User: A loop tryptophan marks the site on this target, a peptidoglycan binding-like domain-containing protein from Candidatus Nealsonbacteria bacterium.

Target: MTIEELKVKIAEISAFIAQLKAQIAQLLEKEVTEEIPANYRFTINLEYGQTNDDVRYLQIFLKAQGQEIYPEGIVSGWFGPLTKKAVIHFQEKYAQDILVPWELTAGTGFVGQTTRDKINEILGN

Starting nanobody: QVQLVESGGGLVQAEGSLRLSCLVSGDISDEYLLGWYRQAPGKQREFVARIYNGVKIEYADSVRGRFTISKDNSKKTLYLQMGSLQPEDTAVYYCRLKQRREYWGQGTQVTVSS

Modelled complex:
């Protein structure tokens, strides 16, 4: 790879980094100003790859469960790898209520009925 | 109503292979457990392999590395590819679906001769 080719690649990476920094700043600002609506209930399945407000509320909830559940604490509205890992941690913490009904021994990262039931119970809704 | 129909059982020599099929008739919910269980004569029915919601696959230790579970959504069919079969694998194999209710197939006999 030539010096000129390396310079072009460095510029491309630098531009991508700048874009990611802007996205992080926007997400951090949104996180500070948003809460789960009063009496909100989780009523639909949530899973990897989704982007919506229900995912954002899930992330707010998972962040509130503490560092052992969601150490990154990112509230983006995008159900990505970190959100999935946090859901798995949550499911394993409450395995008796969430996983045992499905005869599972490990968390799935799929926010289905038993996961939603536990979340809604904790929220008091 | 859901119905499960197994096929693909039979007599096979030790070290041989079989593929079991389970045709699922009716509507599957968007959250489900679908899997294979087996019962040898004089023994309790035991877990073999299962898929939770198309994403989480689990195997019994006794079959791990020899059996592969898979699902073809377009054919509404669950498969169990069984390799390196041993006489101890002889059993009636049952397909199971769990969603709100639990459904079982009638079973298909697998006999592994030595």
């Amino acid at each position: 790879m030539t010096i000129e080719e390396l310079k072009v690649k460095i510029a491309e990476i630098s531009a991508f980094i700048a874009q990611l920094k802007a996205q992080i700043a926007q997400l951090l600002e949104k996180e500070v100003t948003e809460e789960i609506p009063a009496n909100y209930r989780f009523t639909i399945n949530l899973e990897y790859g989704q982007t919506n407000d229900d995912v954002r509320y899930l992330q707010i909830f998972l962040k509130a469960q503490g560092q052992e559940i969601y150490p990154e604490g990112i509230v983006s509205g995008w159900f990505g790898p970190l959100t999935k890992k946090a859901v798995i941690h949550f499911q394993e913490k409450y395995a008796q209520d969430i996983l045992v009904p499905w005869e599972l021994t490990a968390g799935t990262g799929f926010v289905g009925q038993t996961t939603r039931d536990k979340i809604n119970e904790i929220l008091g809704n | 109503q859901v119905q499960l129909v197994e096929s693909g059982g039979g007599l096979v020599q030790a070290e041989g292979s079989l593929r079991l099929s389970c045709l699922v008739s009716g509507d599957i919910s968007d959250e489900y457990l679908l899997g294979w269980y087996r019962q040898a004569p004089g023994k309790q029915r035991e877990f073999v392999a299962r898929i939770y919601n198309g994403v989480k696959i689990e195997y019994a230790d006794s079959v791990r590395g020899r059996f592969t579970i898979s699902k073809d959504n377009s054919k509404k069919t669950l498969y169990l590819q069984m390799g390196s079969l041993q006489p101890e694998d002889t059993a009636v194999y049952y397909c199971r679906l769990k969603q709100r209710r639990e459904y079982w197939g009638q079973g298909t006999q697998v006999t592994v001769s030595s």

How do they meet?

Expert: Numbering each chain sequentially, the binder's Glu31, Leu33 and Tyr52 surround target Trp102, while its Arg50 and Arg96 form salt bridges with target Glu103. All structures and outcomes here are predictions, and experiments might show otherwise. Each round modifies the parent, the best design so far.

User: What does Tyr32 to Trp do in CDR1?

Expert: Predicted binding is improved, and Trp32 is kept. Either ring only grazes target Trp102, so the contacts leave the gain unexplained.

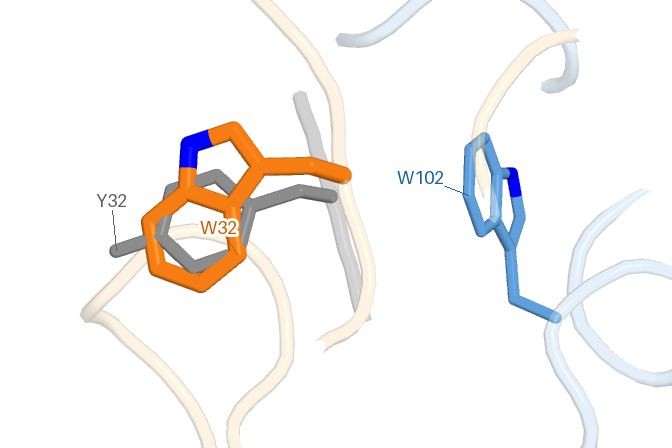
Tyr32 to Trp beside target Trp102, with the old side chain gray, the new orange and the target blue. Each close-up shows one of several predicted models, with close polar atoms joined by dashes; the text goes by what most predictions agree on, which may be fewer bonds.

User: And Tyr52 to Arg with Arg96 to Pro?

Expert: The pair scores far below the parent and cannot be placed reliably. Tyr52 in CDR2 lies against target Trp102, Leu104, Thr108 and Phe110, and Arg96 in CDR3 pairs with target Glu103. Losing either the packing or the charge could be responsible.

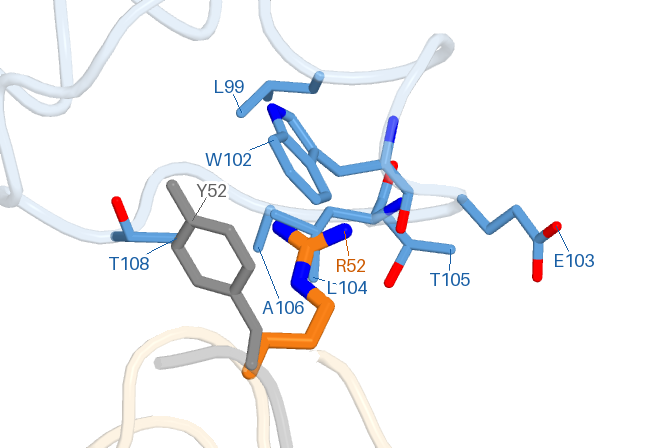
Tyr52 to Arg, overlaid on the parent's pose, near target Trp102, Leu104 and Thr108.

User: What about Leu33 to Tyr with Asn53 to Trp?

Expert: Predicted affinity is much lower, with no dependable binding mode. In the parent, Leu33 rests on target Trp102 and Asn53 on target Phe110, so larger rings may crowd one or both spots.

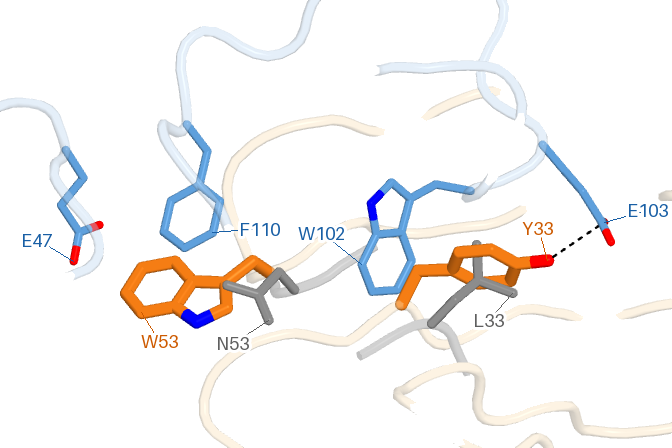
Leu33 to Tyr and Asn53 to Trp, with target Glu47, Trp102, Glu103 and Phe110.

User: Trp32 back to Tyr, with Tyr52 to Phe?

Expert: The predicted effect is strongly negative. Tyr32 still skims target Trp102, while Phe52 keeps most of its packing but leaves target Phe110. Binder Glu31 loses its Phe110 contact and its hydrogen bond to Trp102, bonding to target Thr114 instead, and binder Glu58 releases target Thr105. This round cannot separate the two substitutions.

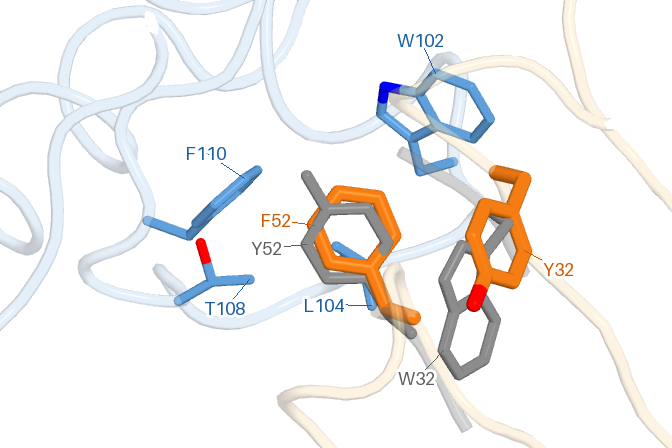
Tyr52 to Phe and Trp32 to Tyr, with target Trp102, Leu104, Thr108 and Phe110.

User: How do Asn53 to Arg and Val55 to Leu fare in CDR2?

Expert: They score above the parent, and both carry forward. Arg53 keeps the contact with target Phe110 and adds a salt bridge to target Glu47, while Leu55, like the valine, only brushes Phe110. Binder Leu33 and Arg50 also settle against target Glu103. The new charge pair plausibly helps, though it is not isolated.

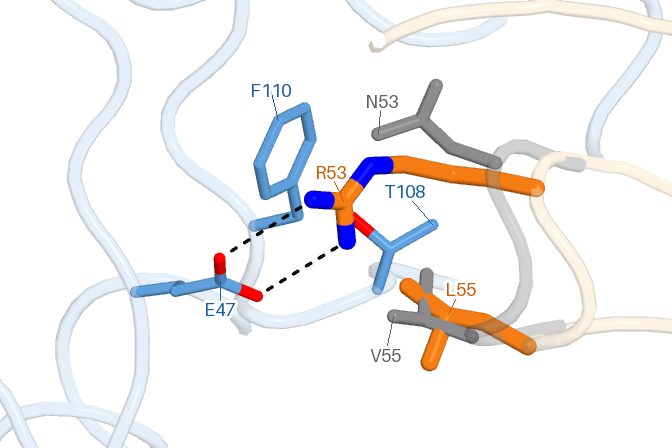
Asn53 to Arg and Val55 to Leu, with target Glu47, Thr108 and Phe110.

User: And Lys56 to Gln with Ile57 to Thr?

Expert: Predicted affinity is higher, making this the new parent. Like the lysine, Gln56 touches target Leu104 and Thr108 and hydrogen-bonds to the Gly107 backbone, but it also bonds to the Ala106 backbone. An amide can both donate and accept hydrogen bonds, which may suit this loop. Neither residue at binder position 57 makes lasting contact.

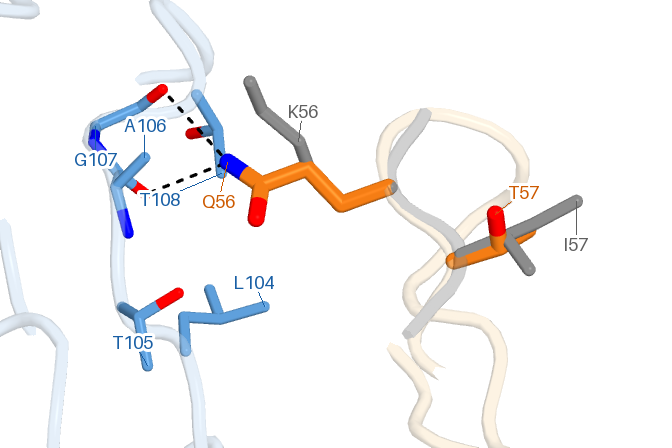
Lys56 to Gln and Ile57 to Thr, with target Leu104 through Thr108.

User: What happens with Trp32 to Tyr and Arg53 to Leu?

Expert: Predicted binding is sharply reduced, and the binder's placement becomes uncertain. Leucine cannot form Arg53's salt bridge to target Glu47, though giving up Trp32, at the edge of target Trp102, may also contribute.

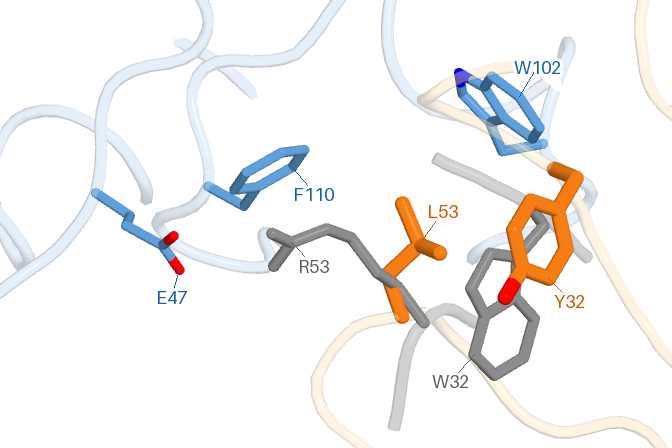
Arg53 to Leu and Trp32 to Tyr, overlaid on the parent's pose, near target Glu47, Trp102 and Phe110.

User: Glu31 to Asp, together with Arg53 to Tyr?

Expert: This scores far below the parent. The shorter Asp31 still bonds to the backbone of target Gln113, but loses the hydrogen bond to Trp102 and the contact with Phe110. Tyr53 stays on Phe110 without the bridge to target Glu47. Both reach and charge may matter.

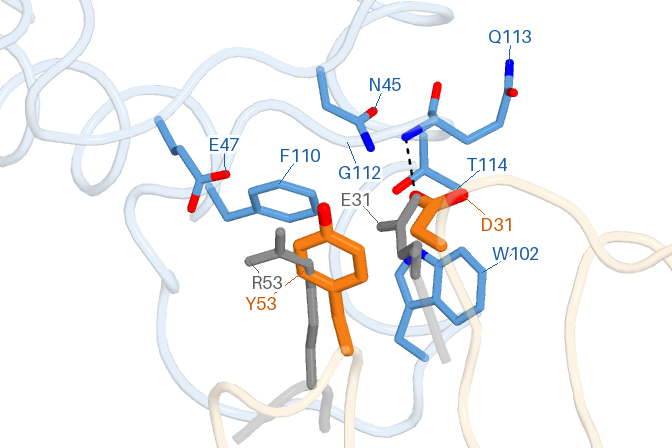
Glu31 to Asp and Arg53 to Tyr, with target Glu47, Trp102, Phe110 and Gln113.

User: What of Glu31 to Ile with Gln56 to Phe?

Expert: The predicted effect is strongly negative, and no trustworthy arrangement emerges. Glu31 hydrogen-bonds to target Trp102 and Gln113, and Gln56 to target Ala106 and Gly107. Nonpolar replacements probably leave some of these partners unsatisfied.

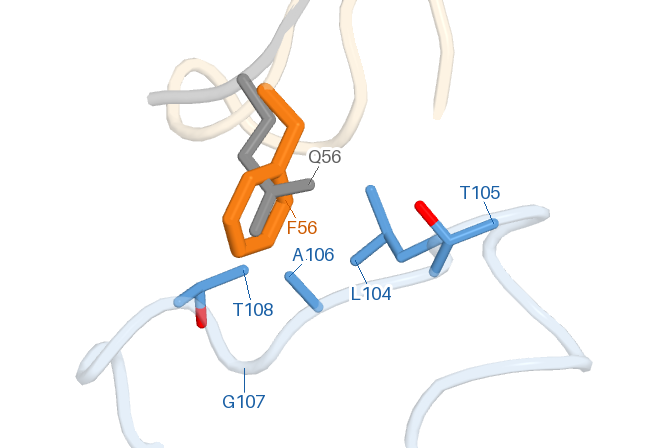
Gln56 to Phe, overlaid on the parent's pose, beside target Leu104 through Thr108.

User: Suppose Arg53 returns to Asn and Gln56 to Lys?

Expert: Predicted affinity is lower. Packing against target Phe110, Leu104 and Thr108 survives, but the salt bridge to Glu47 and the backbone bonds to Ala106 and Gly107 disappear. That suggests the polar contacts add something beyond packing.

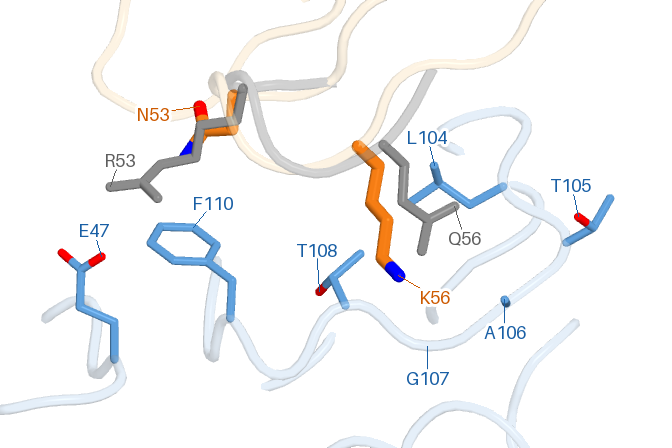
Gln56 to Lys and Arg53 to Asn, with target Glu47, Ala106, Gly107 and Phe110.

User: And Arg101 to Gly in CDR3?

Expert: Predicted binding is essentially unchanged, and the parent stays. Neither residue holds a contact with the target, which probably explains the indifference.

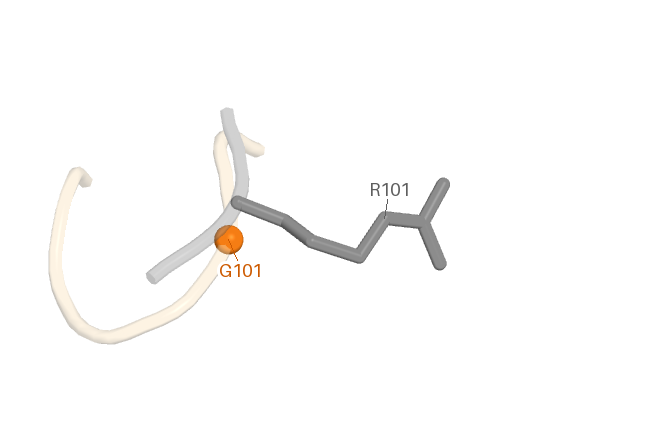
Arg101 to Gly, with no target residue close enough to draw.

User: How about Leu33 to Met with Arg96 to Tyr?

Expert: The variant scores below the parent. Met33 touches target Trp102 but no longer Glu103, and Tyr96 trades the salt bridge with Glu103 for a glancing contact. Binder Tyr37 gains a hydrogen bond to that glutamate, apparently too little to compensate, while binder Gln56 leaves target Leu104.

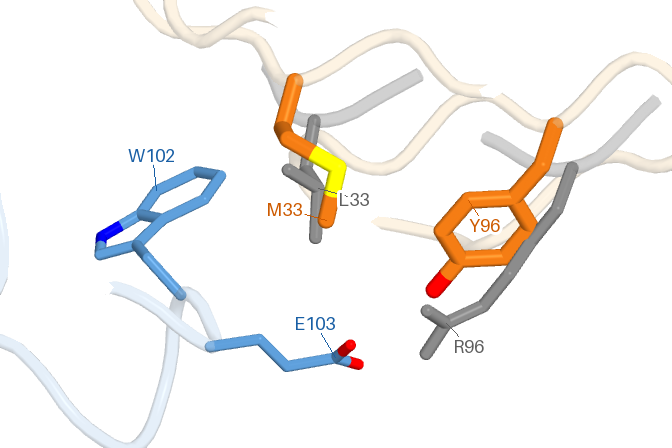
Leu33 to Met and Arg96 to Tyr, with target Trp102 and Glu103.

User: Glu31 to Gln, with Arg96 to Lys?

Expert: Predicted binding is greatly reduced, with no well-defined complex. Gln31 removes the charge beside target Trp102 and Gln113, while Lys96 stays positive but lacks arginine's forked end for pairing with target Glu103. Either difference could matter.

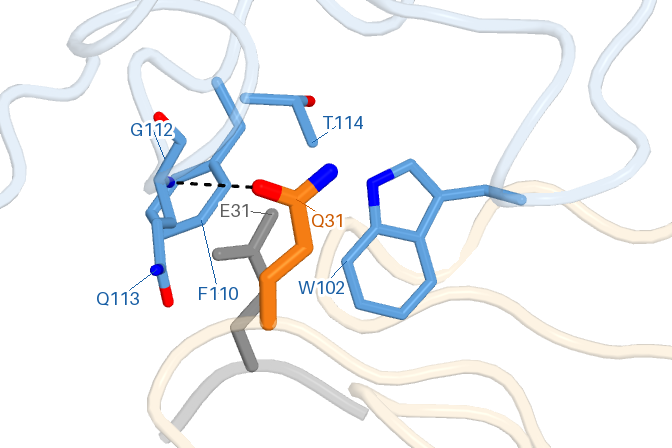
Glu31 to Gln, with target Trp102, Phe110 and Gln113.

User: What does Arg96 to Thr do alone?

Expert: Its predicted effect is negative. The short, neutral threonine loses the salt bridge to target Glu103 and offers no stable replacement, suggesting that this charge pair contributes in its own right.

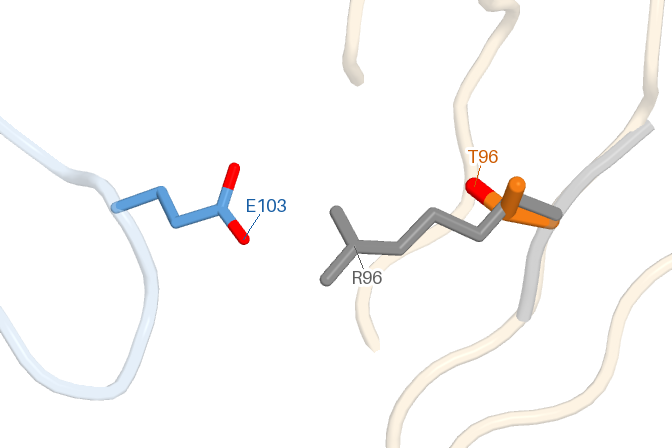
Arg96 to Thr, with target Glu103.

User: And Tyr52 to Phe alone?

Expert: Predicted affinity is much lower. Phe52 retains the packing on target Trp102, Leu104 and Thr108 and even adds Phe110. Binder Gln56 loses its bond to target Ala106, while binder Glu58 gains bonds to target Thr105. The hydroxyl appears important, but these contacts do not explain so large a drop.

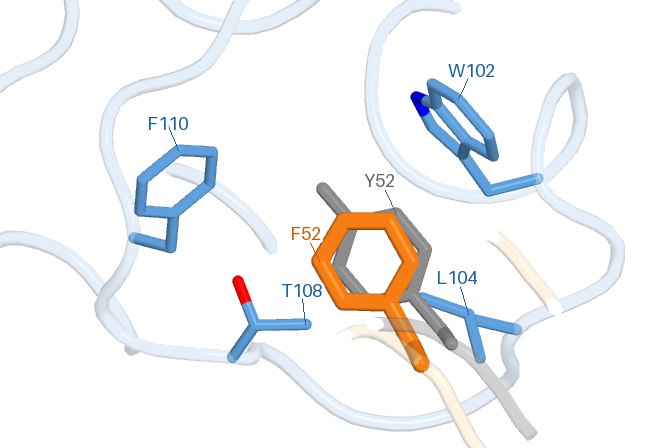
Tyr52 to Phe, with target Trp102, Leu104, Thr108 and Phe110.

User: What about Leu34 to Met in CDR1 and Arg100 to Asn in CDR3?

Expert: The predicted effect is positive, and both join the parent. Neither position steadily touches the target, before or after. Binder Gln56 gains a hydrogen bond to the backbone of target Thr105, so the benefit may be indirect.

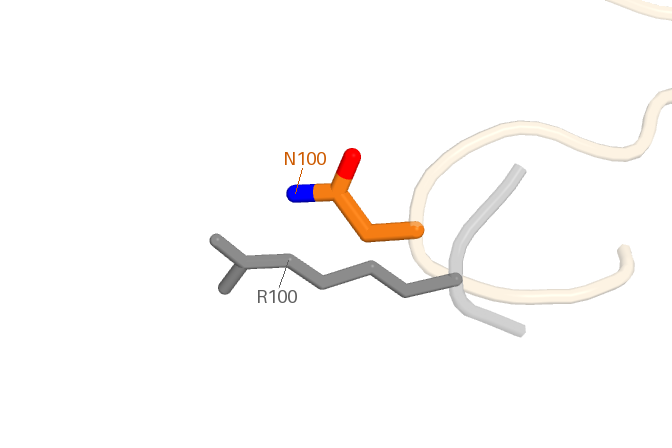
Arg100 to Asn, with no target residue near enough to show.

User: Leu33 to Phe, with Arg53 to Pro?

Expert: These score far below the parent, leaving the binding geometry unresolved. Phenylalanine may be too bulky where Leu33 meets target Trp102 and Glu103. Proline removes the charge facing target Glu47 and could distort CDR2.

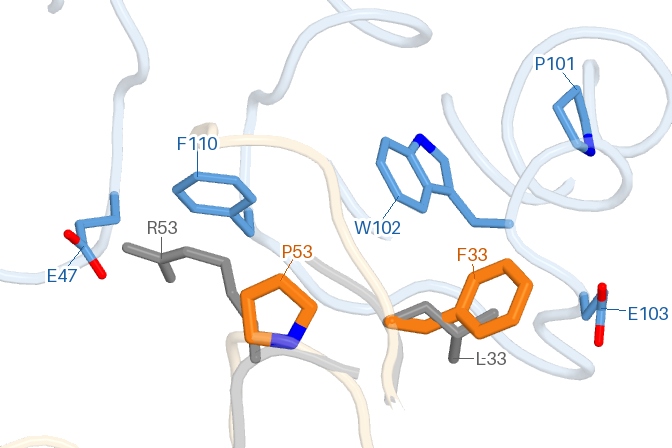
Leu33 to Phe and Arg53 to Pro, with target Glu47, Trp102, Glu103 and Phe110.

User: And Asp30 to Gly with Arg53 to Leu?

Expert: Predicted binding is greatly reduced. Gly30 in CDR1 loses the hydrogen bond to target Asn45, and Leu53 keeps target Phe110 but loses Glu47. Binder Gln56 also releases the backbone of target Thr105. A new salt bridge from binder Lys98 to target Glu103 seemingly cannot offset these losses.

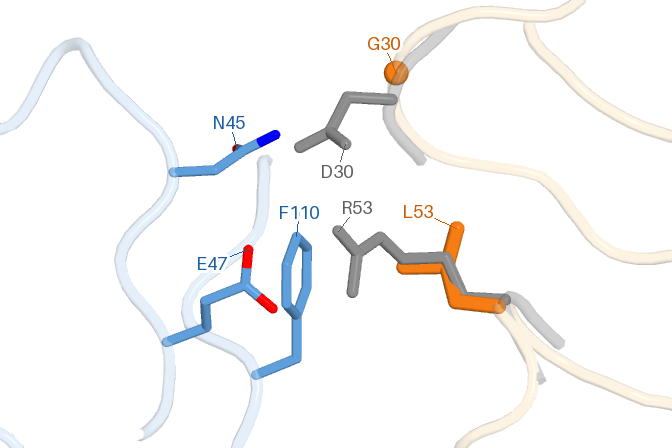
Arg53 to Leu and Asp30 to Gly, with target Asn45, Glu47 and Phe110.

User: Which design comes out best overall?

Expert: The one carrying Trp32, Met34, Arg53, Leu55, Gln56, Thr57 and Asn100. It scores far above the start, with a confidently predicted interface.

Final design: QVQLVESGGGLVQAEGSLRLSCLVSGDISDEWLMGWYRQAPGKQREFVARIYRGLQTEYADSVRGRFTISKDNSKKTLYLQMGSLQPEDTAVYYCRLKQNREYWGQGTQVTVSS

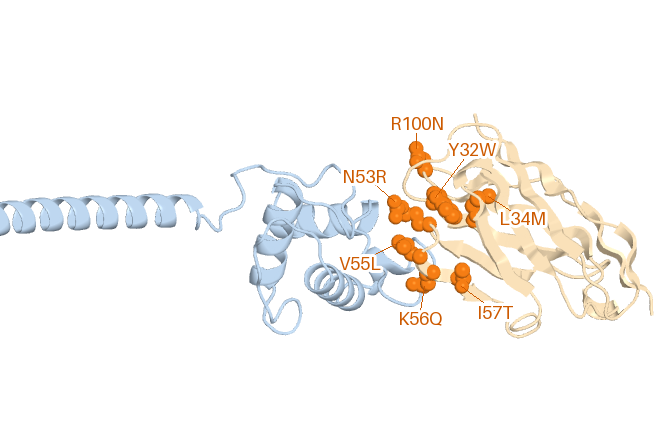
The final complex, target pale blue and binder pale orange, with side chains that differ from the start as orange spheres.

User: What does this target want from a binder?

Expert: The predictions favor close packing around target Trp102 and Phe110, bordered by polar contacts. On the binder, that means a long acidic Glu31, a compact hydrophobic Leu33 and Tyr52 with its hydroxyl. They favor arginines at 53 and 96, facing target Glu47 and Glu103, and an amide at 56 along the backbone of target Thr105 and Ala106. Binder Asp30, Arg50 and Lys98 add hydrogen bonds, and Trp32 is preferred to tyrosine despite little contact.

The clearest things to avoid are removing the Tyr52 hydroxyl and making position 96 short and neutral. Aromatics at 33, uncharged residues at 53 and replacements for Glu31 also accompany lower predicted affinity, though that evidence comes from paired substitutions.